Q: The target is the cysteine desulfuration protein SufE from Alkalimonas: MLFRLASTIDLTAEALRQVEQSLPELAQQGHWQERYRRLMQLAKQLPVIPEEHRPTSALIDGCESRAWLMHYHDGATDKHYFLFESDARIVKALLAVLLCQINGMSTEELKSTKLEQCLQRLHLTQHLSQSRARGLTAVIQRLKKIQSS

The starting design is a 65-residue minibinder: MKREFEVKASIEDGKLTVTVTDLSGSDGTEVEFTIDIDADESTSEILEIIADFAIIALKELEEEQ

This is the structural model for those sequences.
């Protein structure tokens, strides 16, 4: 399959817009089991980036579940875009929940965003294993480095 | 005081079922979760999913105390 960066950025942005539209319903779920099931279903709808097209620098190493974060800044429009992957579908879904809230932001908007709050207000991470929680923390730290550069 | 739980997991017809049973009481209260999985899901990922559900189920059973 031919990998095209610009097309993948556009497909990911569209998928993230759909994730953002579903956040109110996801937050209203009262049962952790249904939220987890919805997140796993959501992950299946996200664009797949084959491993051979993930730069080595995108890997966020840490726990048993690997995650990749790719960041692109369009200087002409001052918009920041993200691509992401994970070996764990639930982690990929939680990345989508986090990233849908910042994808396409200007530099100023991105710098003012409280990343931890993007996940906390949905109450999704308190019910995951420590391995998955450490993976998400590592992604947030990578994003904080992007915010400060 | 002894707390005893049983975690059972099975895969059938592309579905992973995880059941957590509280064996500390006389009634065997349990929590069950079923989710679709892909045929090529790795053993490592299956174990992580089981851990996720076991942690949440154990917390729910403790809250019923």
């Amino acid at each position: 399959m031919l990998f095209r960066l610009a097309s993948t950025i556009d497909l990911t942005a569209e998928a993230l817009r759909q994730v953002e539209q579903s956040l109110p319903e996801l937050a209203q779920q009262g049962h952790w089991q249904e939220r987890y099931r919805r997140l796993m279903q959501l992950a299946k709808q996200l664009p797949v980036i084959p491993e051979e097209h993930r730069p080595t620098s995108a890997l966020i190493d840490g726990c048993e579940s690997r995650a990749w974060l790719m960041h692109y800044h369009d200087g002409a429009t001052d918009k920041h875009y993200f691509l992401f992957e994970s070996d764990a579908r639930i982690v990929k879904a939680l990345l989508a929940v986090l990233l849908c809230q910042i994808n396409g932001m200007s530099t100023e908007e991105l710098k003012s965003t409280k990343l931890e709050q993007c996940l906390q207000r949905l109450h999704l991470t308190q019910h995951l294993s420590q391995s998955r929680a450490r993976g998400l923390t590592a992604v947030i730290q990578r994003l904080k480095k992007i915010q400060s550069s | 005081m002894k707390r005893e739980f049983e975690v059972k997991a099975s895969i059938e017809d592309g579905k992973l079922t995880v059941t957590v049973t509280d064996l500390s009481g006389s009634d065997g209260t349990e929590v069950e979760f079923t989710i679709d999985i892909d045929a090529d899901e790795s053993t490592s990922e299956i174990l992580e999913i089981i851990a996720d559900f076991a942690i949440i189920a154990l917390k729910e059973l403790e809250e019923e105390q």

Where do they meet?

A: All structures and outcomes here are computed, not measured. The target's site combines the helical residues W32, Q33, Y36, R37, M40, Q41, K44, R89, I90 and R132 with A88, H127 and S129 in loops. The binder presents its third strand, a loop and its helix. Substitutions are always the binder's, and the partners they touch are the target's.

Q: How does E45N+D52V+F53I fare? In the helix, E45 grazes R89, D52 hydrogen-bonds to Y36 and S129 and pairs with R132, and F53 rests on W32.

A: It is predicted to be severely damaging. No reliable pose emerges, perhaps because valine cannot make D52's polar bonds.

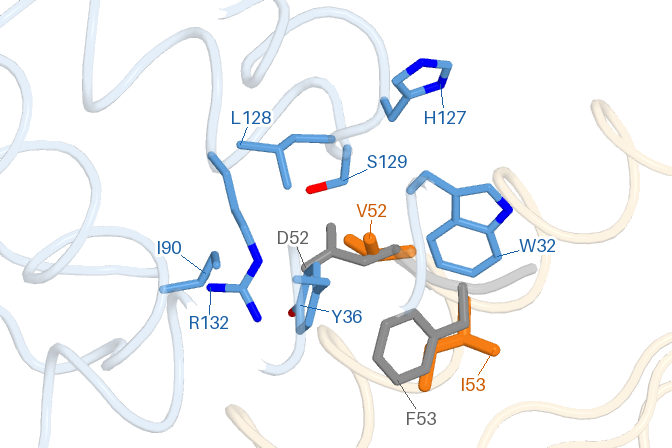
D52V and F53I on the earlier pose near W32, Y36 and R132, with old side chains gray, new ones orange and target residues blue. Each close-up shows one of several predicted models, with close polar atoms joined by dashes; the text goes by what most predictions agree on, which may be fewer bonds.

Q: And S26P+E41F+S44R? Loop residue E41 forms a salt bridge with R89; the others lack steady partners.

A: This is predicted to be strongly advantageous and becomes the incumbent, the best so far. The pose shifts: F41 lies against R37, M40 and Q41, R44 brushes D87, and P26 stays free. The binder's D38 now pairs with R37. The ring's burial may help, though its effect is not isolated.

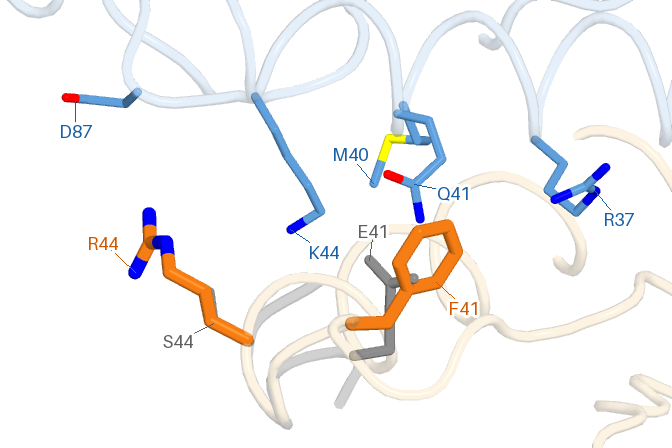
E41F and S44R near R37, M40, Q41 and D87, with the old binder on the new pose.

Q: What about D38S+D40E+F53K? In the loop, D38 bonds to R37 and Q41, and D40 to Q41 and K44. F53 meets W32, Q33 and Y36.

A: The variant is predicted to be highly damaging, with no dependable placement. Losing an acid and bringing lysine to an aromatic patch are plausible causes.

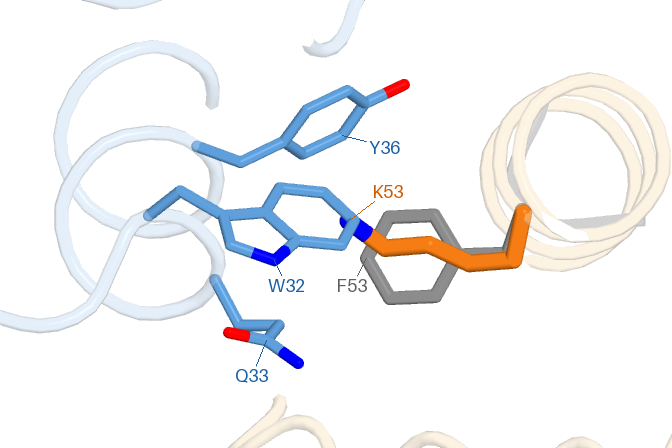
F53K on the earlier pose, beside W32, Q33 and Y36.

Q: Take I35F+E48D+I55F. Strand residue I35 touches Q33, Y36 and R37. Helical E48 bonds to R132 and the backbone of R89 and I90, while I55 touches S129.

A: These are predicted to be very damaging. The binder shifts, F35 meets R37 and M40, and F55 adds L128. D48 makes only glancing contact, probably being too short for glutamate's bonds.

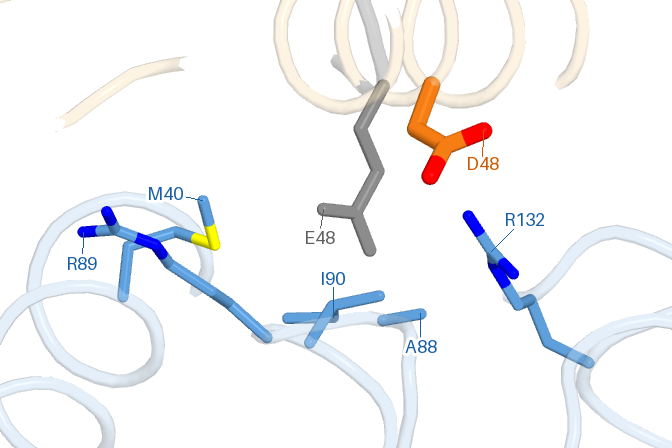
E48D near A88, R89, I90 and R132.

Q: What happens with F33Y+E48A+D52G? F33, in the strand, leans on W32, and both acids pair with R132.

A: The set is predicted to be severely damaging, and its pose is uncertain. It removes both partners of R132, and glycine may also loosen the helix.

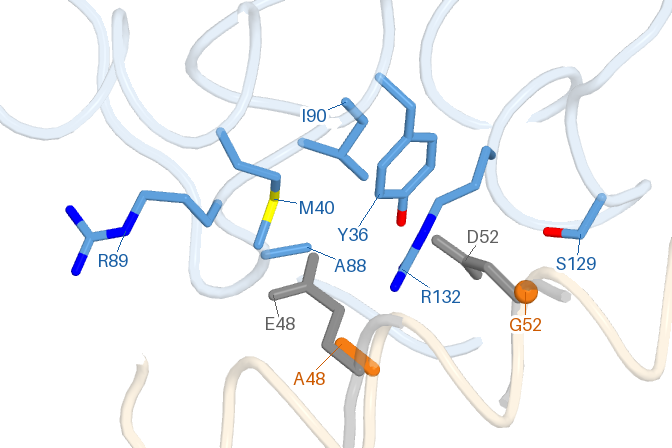
E48A and D52G on the earlier pose, near Y36, R89 and R132.

Q: And R44Y+E48T+F53H? R44 skims D87, E48 holds the backbone of R89 and I90, and F53 covers W32, Q33 and Y36.

A: Together they are predicted to be highly damaging. In a shifted pose, Y44 hydrogen-bonds to S65, H53 keeps W32 and Y36, and T48 only grazes R132. The new bond apparently cannot replace glutamate's.

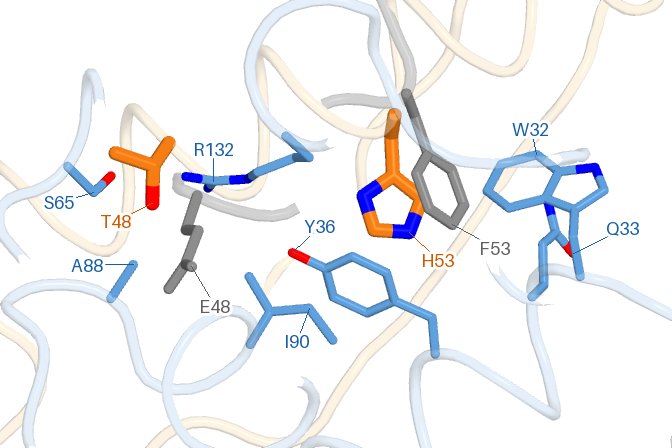
E48T and F53H near W32, Y36, I90 and R132.

Q: How about F41E+E48H+I56K? F41 lies on R37, M40 and Q41, E48 pairs with R132, and helical I56 touches W32 and H127.

A: It is predicted to be very damaging. No convincing complex forms, possibly because charges replace hydrophobic packing while E48's bonds disappear.

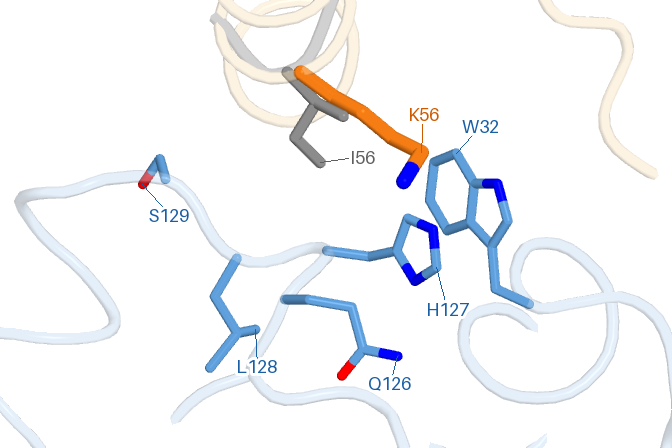
I56K on the earlier pose, near W32 and H127.

Q: Consider I35F+D38E+I56V. I35 sits on Q33, Y36 and R37, D38 pairs with R37, and I56 touches W32 and H127.

A: This variant is predicted to be strongly damaging. V56 keeps its partners, but F35 moves to R37 and M40, and E38 switches to K44. Both I35F variants shift the pose, suggesting that the ring fits poorly.

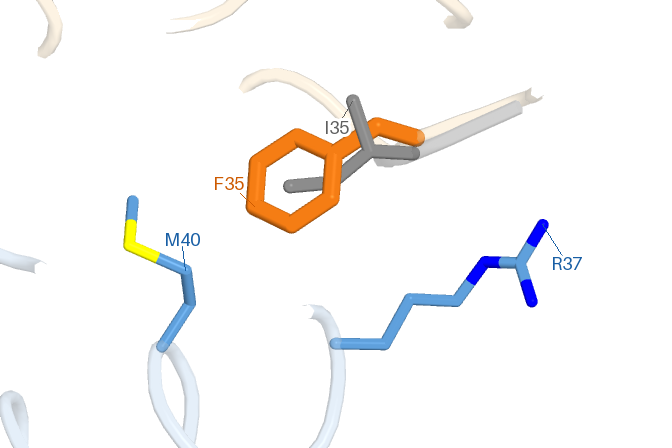
I35F near R37 and M40, with the old binder on the new pose.

Q: What of E32K+R44M+I55V? Strand residue E32 has no steady partner, R44 skims D87, and I55 touches S129.

A: The combination is predicted to be advantageous and is the new incumbent. K32 stays free, M44 brushes R89, and V55 keeps S129. The binder's E48 gains a salt bridge with R89, which may explain the improvement, though no single substitution can be credited.

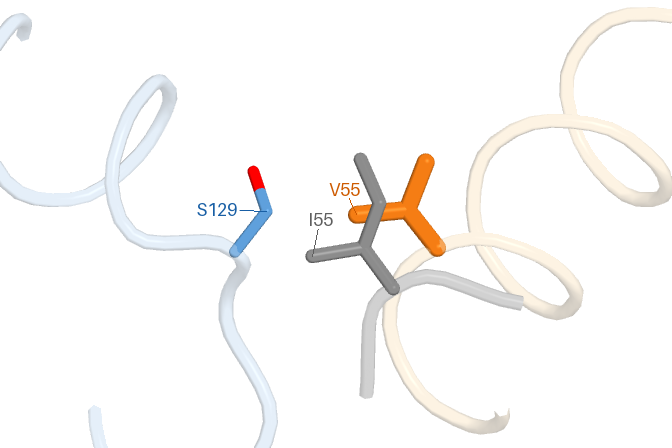
I55V beside S129.

Q: And E12K+T34V+D40S? E12, in the first strand, lacks a steady partner, T34 grazes Q33, and D40 hydrogen-bonds to Q41 and K44.

A: They are predicted to be severely damaging. The pose changes, with S40 bonding to R89, V34's backbone bonding to R37, and K12 free. D40's original bonds may help position the loop.

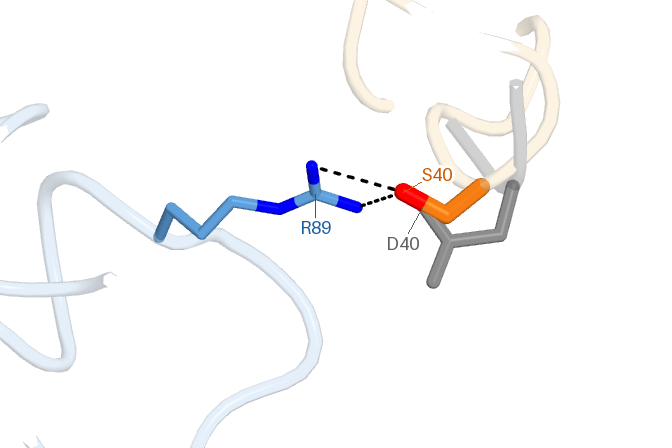
D40S near R89, with the old binder on the new pose.

Q: How does S24T+F41Y+A57L do? F41 now rests on Q41 and K44; the others have no regular contact.

A: It is predicted to be highly damaging. Y41 moves to M40 and R89, L57 reaches W32, and the binder's D38 loses R37. The added hydroxyl or leucine's bulk could drive this shift.

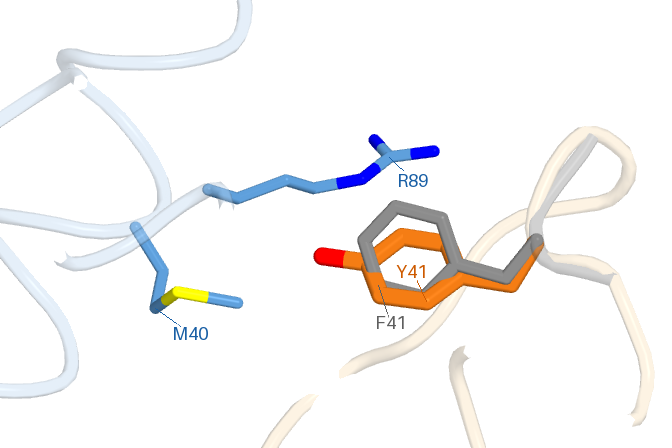
F41Y near M40 and R89, with the old binder on the new pose.

Q: What about E45D+F53Y+I56F? E45 lies on M40 and pairs with K44 and R89. F53 and I56 share W32.

A: The changes are predicted to be very damaging. Y53 keeps its partners and F56 adds Y36 and L128, but D45 loses K44 and the binder's E48 loses its bridge to R89. Extra packing seemingly cannot offset those losses.

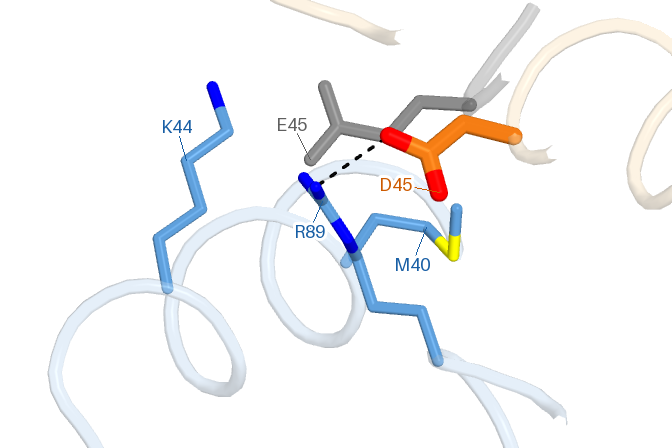
E45D near M40, K44 and R89.

Q: Take T29L+I35L+F53M. Loop residue T29 lacks a steady partner, while I35 and F53 both touch Q33 and Y36.

A: This is predicted to be strongly damaging. L29 stays free, L35 retains only Q33, M53 loses Q33, and the binder's E48 releases I90. Shape probably matters here as well as hydrophobicity.

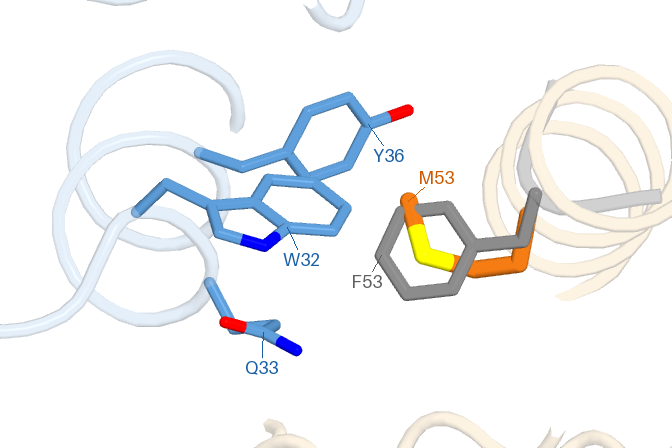
F53M beside W32, Q33 and Y36.

Q: And F33L+D38G+E48N? F33 touches W32, D38 pairs with R37, and E48 with R89.

A: The variant is predicted to be severely damaging and has no trustworthy pose. Removing acids that face arginines is a likely contributor.

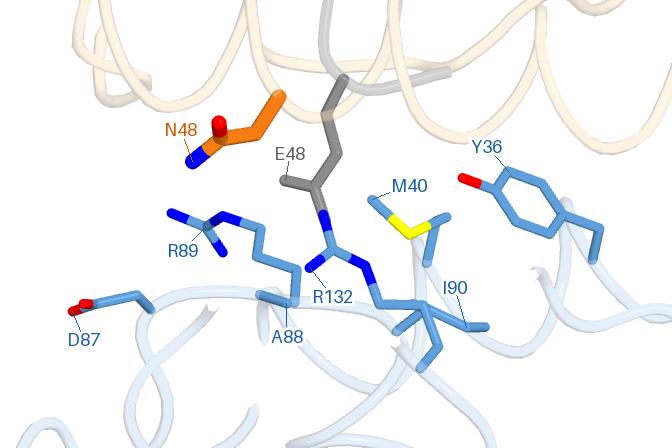
E48N near R89, I90 and R132.

Q: How about M44W+I49W+D52W? M44 brushes R89, helical I49 sits on Y36 and M40, and D52 bonds to Y36 and R132.

A: These tryptophans are predicted to be highly damaging. The placement is unresolved; they may crowd the interface while erasing D52's bonds.

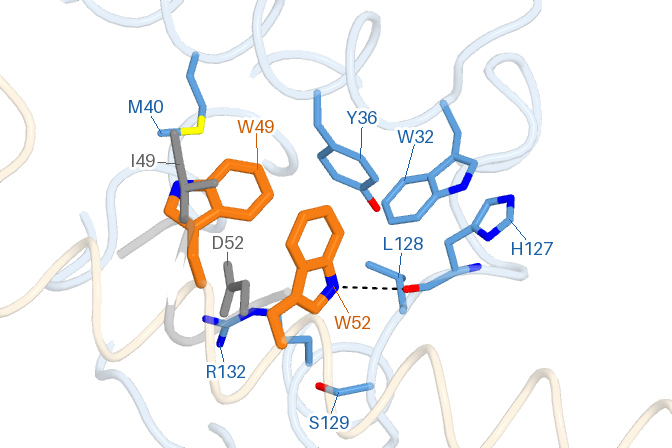
D52W and I49W near Y36, M40 and R132.

Q: What about D40N+F41I+E45L? D40 and F41 both meet Q41 and K44, and E45 pairs with K44 and R89.

A: It is predicted to be very damaging, leaving no reliable pose. Losing negative charge beside the target's basic residues may be responsible.

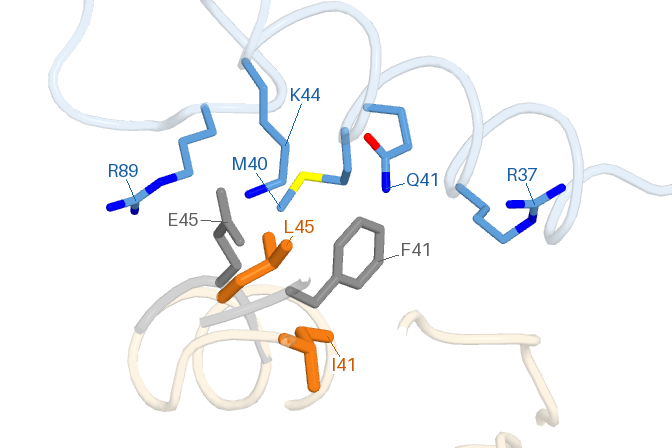
E45L and F41I on the earlier pose, near Q41, K44 and R89.

Q: Which design is best overall?

A: The one carrying S26P+E32K+E41F+S44M+I55V, predicted to bind far better than the start: MKREFEVKASIEDGKLTVTVTDLSGPDGTEVKFTIDIDADFSTMEILEIIADFAVIALKELEEEQ

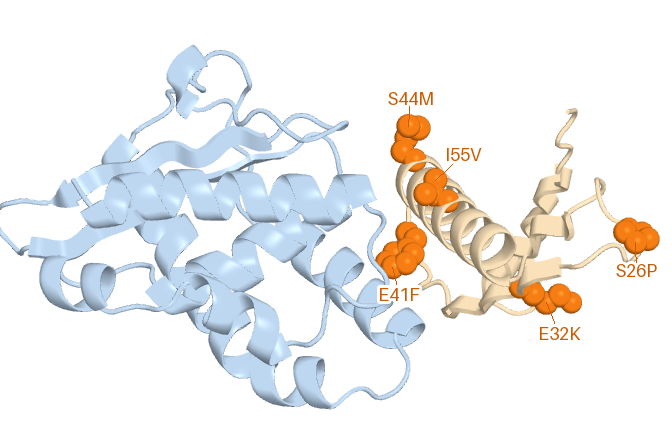
The final complex, with the target pale blue, the binder pale orange and changed side chains as orange spheres.

Q: What does this target want from a binder?

A: The predictions favor hydrophobic packing bordered by acids, although grouped substitutions leave each position's share uncertain. The binder's F33, I35, I49, F53 and I56 cover the target's patch around W32, Y36 and M40, and phenylalanine at binder position 41 lies along Q41 and K44.

The acids face the target's basic and polar groups: D38 meets R37, D40 meets Q41 and K44, E45 meets K44 and R89, and D52 meets Y36 and R132. Binder position 48 appears to need glutamate's length and charge to reach R89 and the backbone of I90.

The predictions argue against shortening or neutralizing these acids, putting charges at binder positions 41, 53 or 56, and adding bulk at 35, 49 or 52.